The target was the HAD hydrolase-like protein from Clostridium thailandense.

Target sequence: MRGVIFNFNGTLFNDFDKYEKTWRMFSKKELNHDMSNDELETCRQLCRSYRLNFRLTSGAVWLFNDLKDRNIPRTITTISPRSTVNFYFENFHLDKWFEIEKIIYDDSIILRKPNSNFYLRAAQAINMPPEDCIIFESTLSGIISAYNAGIGKVIAIAPRNHQLIFEQMKEVYDVIANFHEFDRMLLRE

Starting nanobody sequence: QVQLVESGGGLVQAGDSLRVSCAGSGFIFERFTLGWFRQAPGKEREFVASITRDGSTNYADSVRGRFTISRDNAESMMYLQMNSLKPEDTAVYYCAAGMNSYGNPSSPEAYRYWGQGTQVTVSS

This is the structural model for those sequences.
Amino acid sequence: MRGVIFNFNGTLFNDFDKYEKTWRMFSKKELNHDMSNDELETCRQLCRSYRLNFRLTSGAVWLFNDLKDRNIPRTITTISPRSTVNFYFENFHLDKWFEIEKIIYDDSIILRKPNSNFYLRAAQAINMPPEDCIIFESTLSGIISAYNAGIGKVIAIAPRNHQLIFEQMKEVYDVIANFHEFDRMLLRE
Amino acid sequence: QVQLVESGGGLVQAGDSLRVSCAGSGFIFERFTLGWFRQAPGKEREFVASITRDGSTNYADSVRGRFTISRDNAESMMYLQMNSLKPEDTAVYYCAAGMNSYGNPSSPEAYRYWGQGTQVTVSS
């Protein structure tokens, strides 16, 4: 039996990263201000208010349904504030597949601990040994932290033209552009 | 920097055997699906054989039973043993590497990295 862990930003929701970078650059350049996570949440709300197109990564719902139908334990890790998570649960009806109270938030600032403790908490929350878990990640630091935590398979998500760095990393088991490319045979192991 | 380098090509007579090799560097060899493709003059590049990271093999119908693909992950080498060679096996043979998620290993689109090729010529 495998457990599945989804990183939140950039992994489940690929359109936000484009707008977040734009807002960070605008804020830095025009306002001489580096945005906090709370300020980014305000930007996310503004993007939603202007009907910017936030979408789940292609194949996400199909994979969520398959995991649920197979009764495979699953959760989400995030560096996002709880308010952002609440918004996405409501907007995408993520409660169909995930228990919002089991979402793992990055406490590294408060606890002064490395990010790897974060991924171990995710495995614990779904009652799975870390080595039996598959994680989907989109950042170099997240991938390295998940690997160092002993997560059994770390799968990088990146557009095809940005996959080269991930393909060369020892920490990466596989590289996909969206969840349709995920090898479902890994769920039997 | 990822490199795939083929060797072992040459001129042989019909019915002979030949072994071509592919040396990989710059990537974690054991995590890639590996493949052999070939291209005869004036023809499209065609699938010959593939071997997954778990050792599962697949062969084009034209070579099944005559060719054997293998890999040595400790030495970062892939091999194609070609027995009972025919003139129609004459081609440039290319090794290729891609992650499992890139698609059907019989398709060139499933592979990101390619070697320069080695010529195999089978005379009558």

All structures and binding effects described here were computed rather than measured, and they may be mistaken.

## Candidate 1: positions 102 and 103

With Y102G and G103L in the binder's CDR3, predicted binding was much stronger. Tyr102 had rested against target Arg160 and Glu167, hydrogen-bonding to the latter. Gly102 only grazed the target, while Leu103 made a new contact with target Glu181. Binder Asn100 took over Ser101's hydrogen bond to the backbone of target Val175 and also bonded to Glu181. The loop seemed to have settled into a better fit, though neither substitution could be credited alone. This design became the parent.

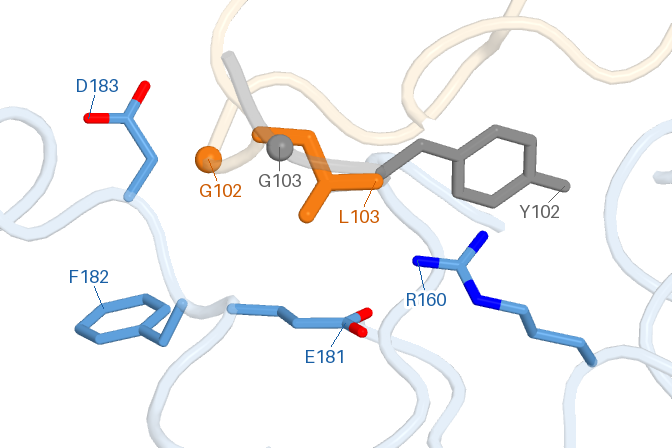
Y102G and G103L near target Arg160, Glu181, Phe182 and Asp183, with the old binder laid onto the new pose, old side chains in gray, new ones in orange and target residues in blue. Here and below, any dashes link polar atoms that lie close in one sampled model; the text follows the consensus of the predictions, so the two can differ.

## Candidate 2: positions 53 and 99

The pair R53V in CDR2 and M99F in CDR3 ranked far lower than the parent. Arg53 had lain against target Tyr173 and hydrogen-bonded to its backbone, whereas valine made no lasting contact. Phe99 kept methionine's contacts with target Glu167 and Val175 but traded Val172 and Tyr173 for Asp174. Either change could have been responsible, and both were dropped.

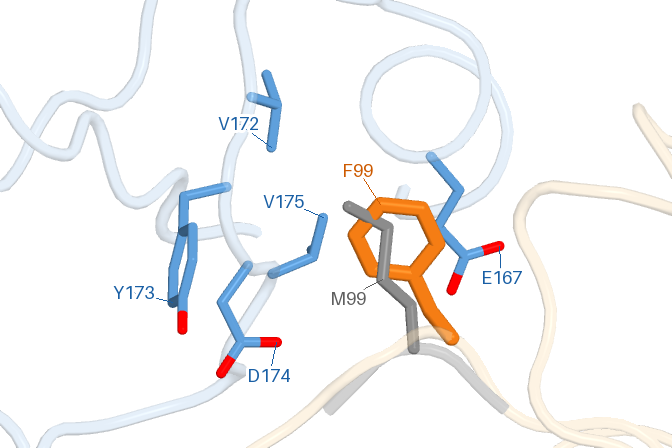
M99F beside target Glu167 and Val172 through Val175.

## Candidate 3: position 53

R53A alone was expected to hurt. Alanine lost both the packing and the hydrogen bond at target Tyr173, presumably because it was too short to reach. New contacts elsewhere, including binder Phe32 against target Glu167, did not compensate, so Arg53 stayed.

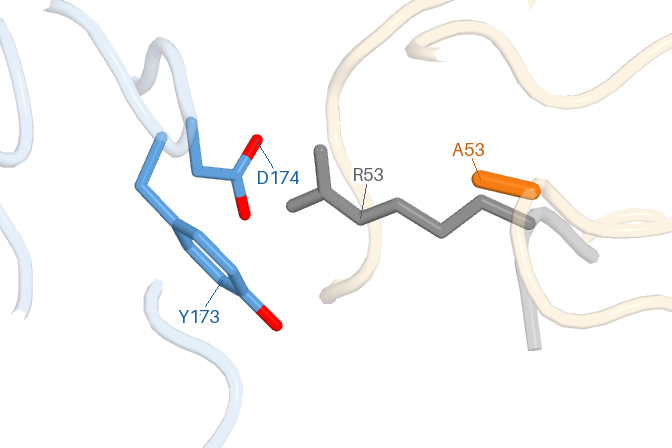
R53A beside target Tyr173 and Asp174.

## Candidate 4: positions 109 and 113

E109R and Y113F, both in CDR3, were predicted to be advantageous. Residue 109 bonded to target Arg160 through its own backbone before and after. Phe113 stayed against target Leu164 but gave up tyrosine's hydrogen bond to Glu167, which binder Phe32 now touched. The charge reversal may have suited this acid-rich site, but the contacts did not clearly explain the gain. Both substitutions were carried forward.

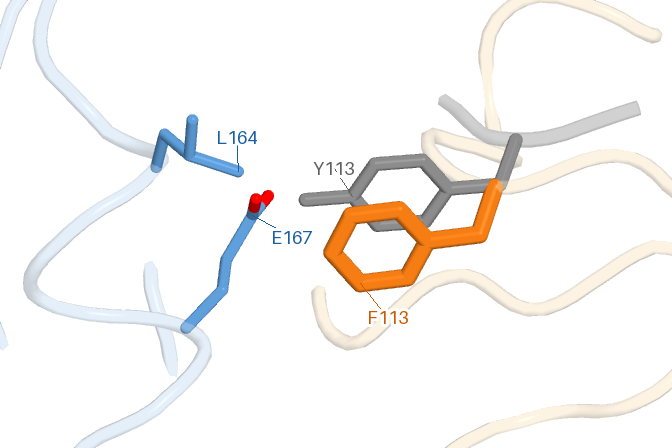
Y113F beside target Leu164 and Glu167.

## Candidate 5: positions 28 and 31

I28E and R31Y in CDR1 made the nanobody far less likely to bind, by the model. In the parent, Ile28 leaned on target Lys170, and Arg31 hydrogen-bonded to the target backbone at Lys170 and Val172. The candidate could not be placed reliably and was discarded. Glutamate might in principle have paired with the lysine, but tyrosine was probably a poor replacement for arginine's flexible hydrogen-bond donors.

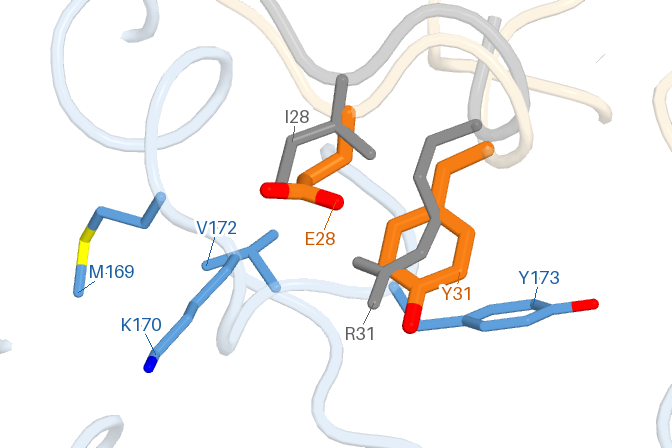
R31Y and I28E near target Met169, Lys170, Val172 and Tyr173.

## Candidate 6: positions 26 and 100

G26P in CDR1 with N100L in CDR3 was predicted to be severely damaging. Gly26 had only brushed target Gln168, whereas Asn100 had hydrogen-bonded to target Val175 and Glu181. No dependable binding arrangement emerged. Leucine's lack of polar groups or proline's restriction of the backbone could each have accounted for this, and the parent stood.

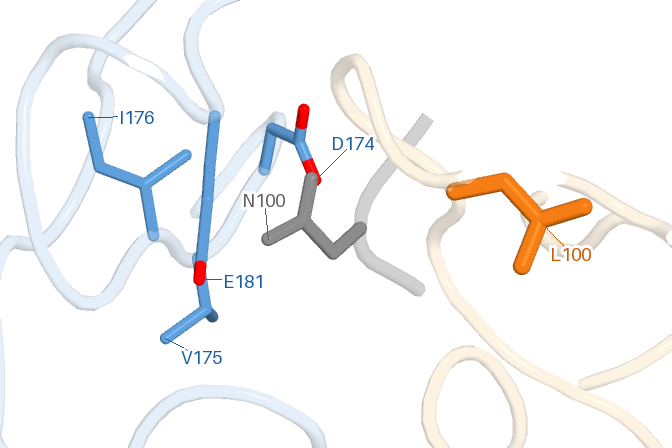
N100L near target Asp174, Val175, Ile176 and Glu181.

## Candidate 7: positions 100 and 102

Predicted binding was much weaker with N100S and G102N. Ser100 kept the bond to the backbone of target Val175, but lost the packing against Val175 and Ile176 and the bond to Glu181. Asn102 added hydrogen bonds to the target backbone at His180 and Phe182, while binder Ser101 lost contacts with target Asp174 and Asp183. The new bonds apparently did not repay these losses, and neither substitution was kept.

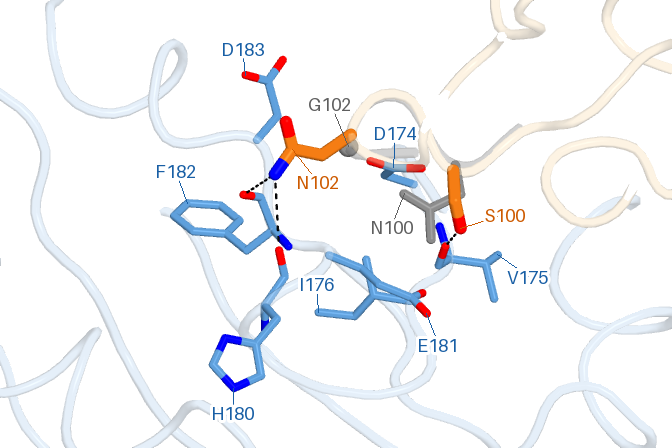
N100S and G102N near target Asp174 through Ile176 and His180 through Asp183.

## Candidate 8: positions 101 and 112

S101V and R112T in CDR3 were expected to hurt badly. Ser101 had hydrogen-bonded to target Asp174 and Asp183. Arg112 had formed a salt bridge with target Glu167 and bonded to Gln163 and the backbone of Arg160. The modelled complex was too uncertain to interpret, plausibly because both substitutions removed partners for the target's carboxylates. The parent was retained.

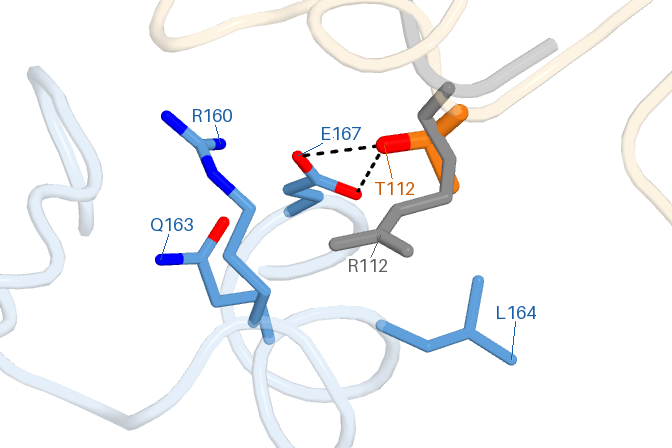
R112T near target Arg160, Gln163, Leu164 and Glu167.

## Candidate 9: positions 99 and 100

M99R with N100T ranked far below the parent and was set aside. Met99 had nestled between target Glu167 and the stretch from Val172 to Val175, with binder Asn100 alongside on the target strand. The candidate had no trustworthy placement. A bulky charged group may have fitted poorly in methionine's space, though this pair alone could not show which change mattered.

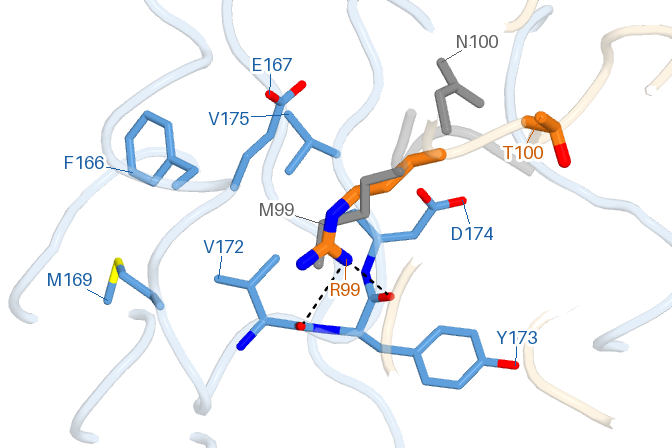
M99R and N100T near target Phe166, Glu167, Met169 and Val172 through Val175.

## Candidate 10: position 53

R53V, now on its own, was predicted to be very damaging. In this parent, Arg53 formed a salt bridge with target Asp174 as well as contacting Tyr173. Valine held neither residue, and binder Met99 lost its packing against target Val175. This suggested that arginine's reach and charge mattered, and that R53V could have sufficed to explain candidate 2. Arg53 was kept.

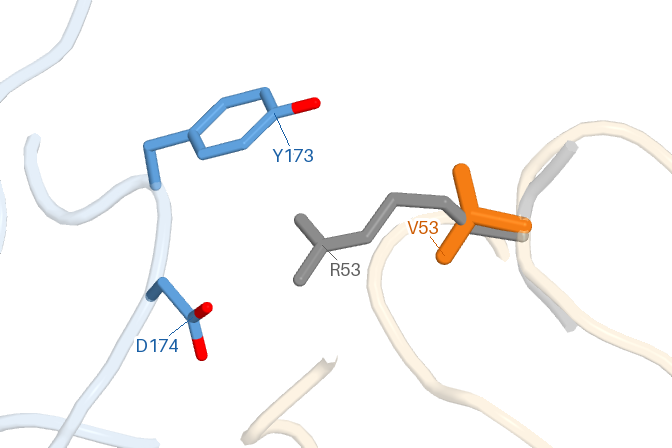
R53V beside target Tyr173 and Asp174.

## Candidate 11: positions 99 and 109

M99V and R109D left the design much less likely to bind, by the model. The shorter Val99 still met target Glu167 and Val175 but no longer reached Val172, Tyr173 or Asp174. Asp109 lost the backbone-mediated bond to target Arg160. Poorer filling and added negative charge were both plausible causes, and the pair was dropped.

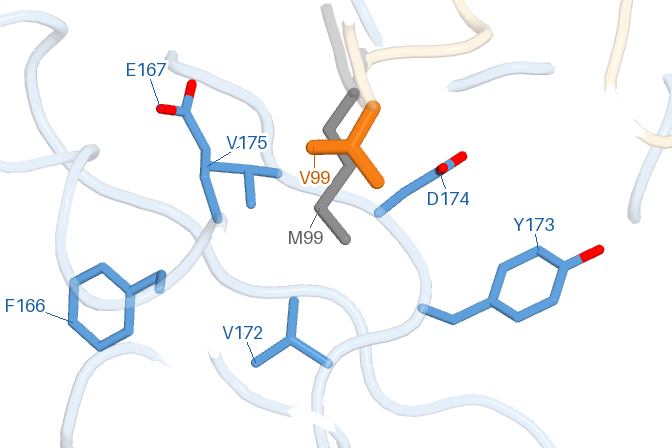
M99V near target Phe166, Glu167 and Val172 through Val175.

## Candidate 12: positions 53 and 103

Combining R53Y with L103I gave far weaker predicted binding. Tyr53 merely skimmed target Tyr173 and Leu186, without arginine's hydrogen bond or salt bridge. Ile103 touched target Glu181 as leucine had, while binder Met99 and Asn100 lost packing along the target strand. Earlier results made position 53 the likelier cause, and the parent was unchanged.

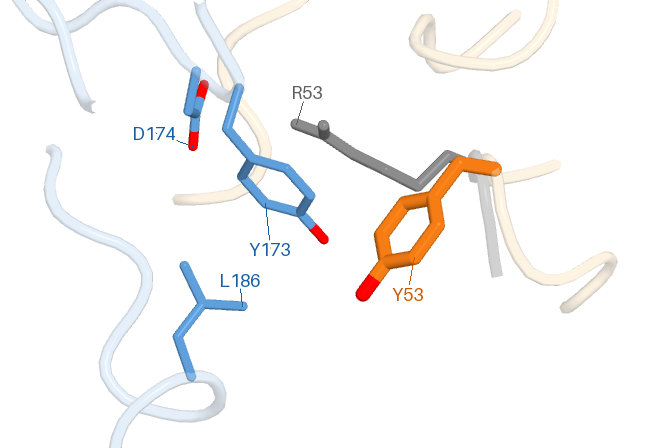
R53Y near target Tyr173, Asp174 and Leu186.

## Candidate 13: positions 28 and 102

I28E together with G102A ranked much lower and was not adopted. Ile28 had contacted target Lys170, and Gly102 had made only glancing contact with target Glu181 and Asp183. The candidate's position on the target was unresolved. Losing isoleucine's nonpolar surface or glycine's backbone freedom could each have been costly.

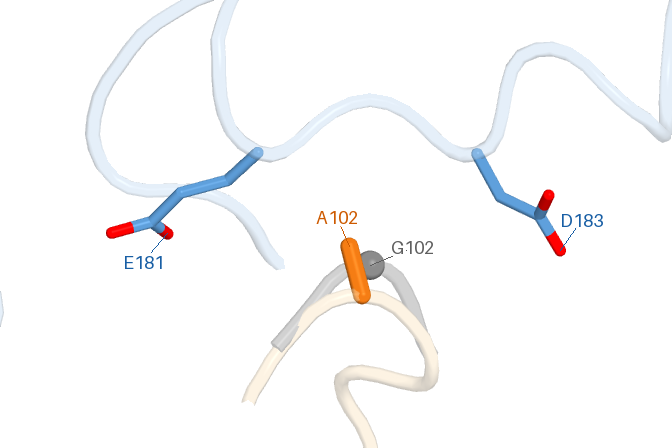
G102A beside target Glu181 and Asp183.

## Candidate 14: position 100

N100T by itself was expected to help. Threonine preserved the hydrogen bond to the backbone of target Val175 and the packing against Val175 and Ile176, and it rested against Glu181 instead of bonding to it. Its branched shape, which favors an extended backbone, may have suited lying beside the target strand. The result also pointed to M99R as the liability in candidate 9. This design became the parent.

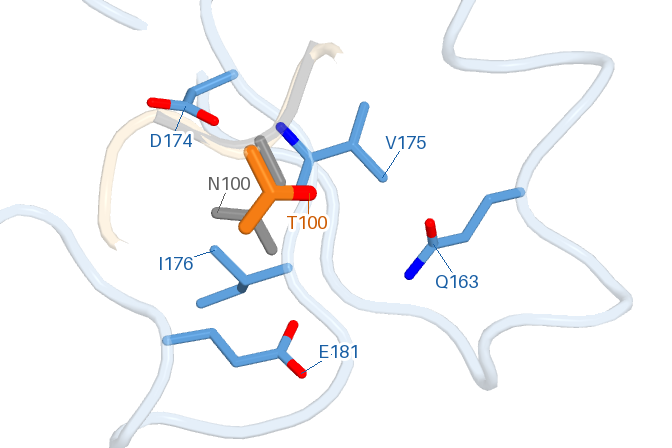
N100T near target Gln163, Asp174, Val175, Ile176 and Glu181.

## Candidate 15: positions 28 and 103

I28L and L103P were predicted to be highly damaging. Ile28 and Leu103 had sat against target Lys170 and Glu181, respectively, and no reliable complex was obtained after the change. Proline, which could have distorted CDR3, seemed a likelier cause than the conservative leucine, but they were not tested separately. Neither was retained.

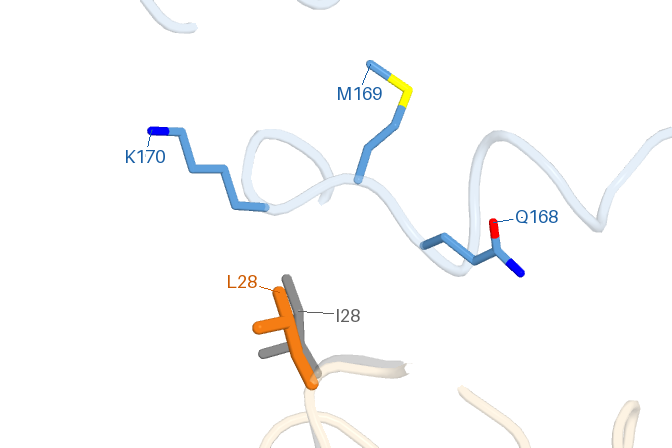
I28L near target Gln168, Met169 and Lys170.

## Candidate 16: position 100

With T100I, the nanobody was far less likely to bind, by the model. Thr100 had combined close packing with a hydrogen bond to target Val175, and the candidate could not be positioned with confidence. Isoleucine kept the branching but added bulk and lacked the hydroxyl, suggesting that small size, polarity or both were needed. Thr100 stayed.

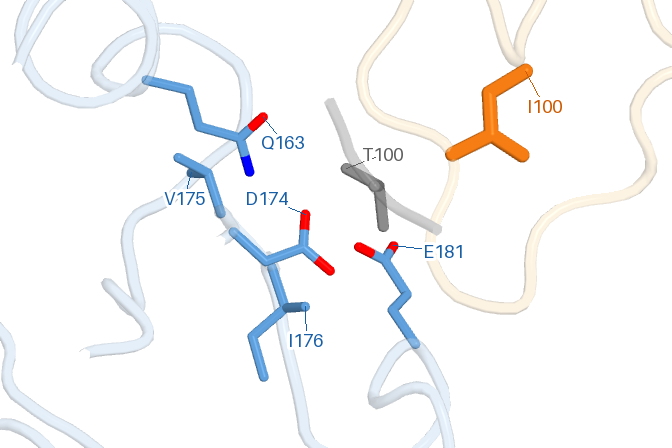
T100I near target Gln163, Asp174, Val175, Ile176 and Glu181.

## Candidate 17: positions 103 and 113

L103M with F113A ranked far lower than the parent. Met103 kept the contact with target Glu181 and also reached Arg160, but Ala113 lost phenylalanine's hold on target Leu164 and Glu167. Salt bridges from binder Arg53 to target Asp174 and from binder Arg109 to target Glu181 also disappeared. Removing the ring was the more obvious loss, although it was not isolated. Both substitutions were dropped.

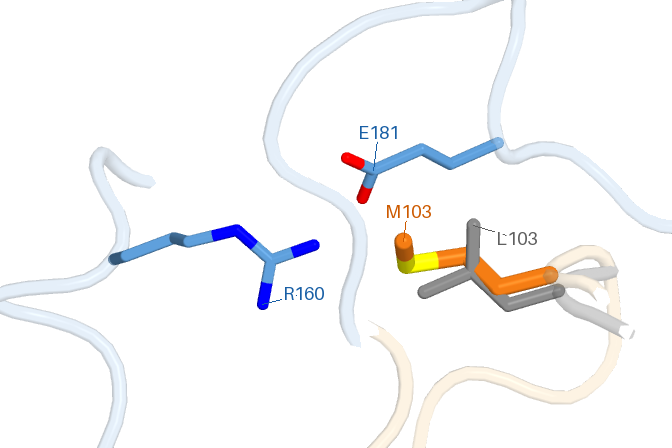
L103M beside target Arg160 and Glu181.

## The final design

The best design was candidate 14, which carried N100T, Y102G, G103L, E109R and Y113F. It ranked far higher than the starting nanobody, and its interface was predicted with confidence.

Final sequence: QVQLVESGGGLVQAGDSLRVSCAGSGFIFERFTLGWFRQAPGKEREFVASITRDGSTNYADSVRGRFTISRDNAESMMYLQMNSLKPEDTAVYYCAAGMTSGLNPSSPRAYRFWGQGTQVTVSS

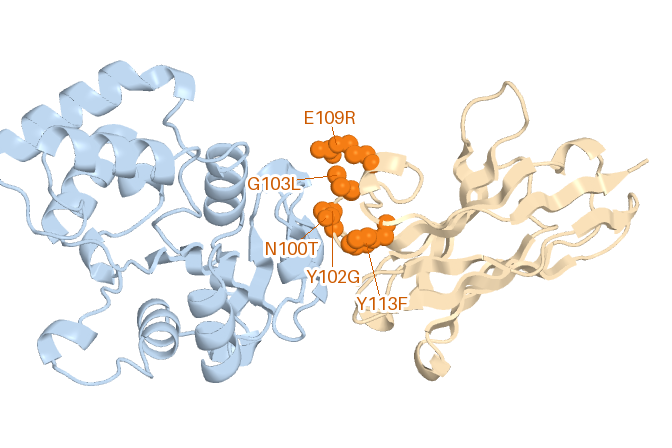
The whole final complex, with the target in pale blue, the binder in pale orange and side chains that differ from the start as orange spheres.

## What the predictions favored

The predictions favored a CDR3 lying along the target strand from Asp174 to Ile176. On the binder, flexible, uncharged Met99 packed broadly there and bonded backbone to backbone with target Val175. Small, polar Thr100 lay against the same strand, and Ser101 hydrogen-bonded to target Asp174 and Asp183. Binder Gly102 and Leu103 were favored as a pair.

Around this core, binder Arg53, Arg109 and Arg112 formed salt bridges with target Asp174, Glu181 and Glu167, respectively, and binder Arg31 bonded to the target backbone. Nonpolar binder side chains completed the site, with Phe113 against target Leu164 and Ile28 against target Lys170.

The clearest things to avoid, shown by single substitutions in the binder, were a short nonpolar residue at 53 and isoleucine at 100. Paired substitutions argued less directly against replacing Met99, enlarging Gly102, introducing prolines, placing acids at 28 or 109, removing the ring at 113, or giving up the polar contacts of Arg31, Ser101 and Arg112.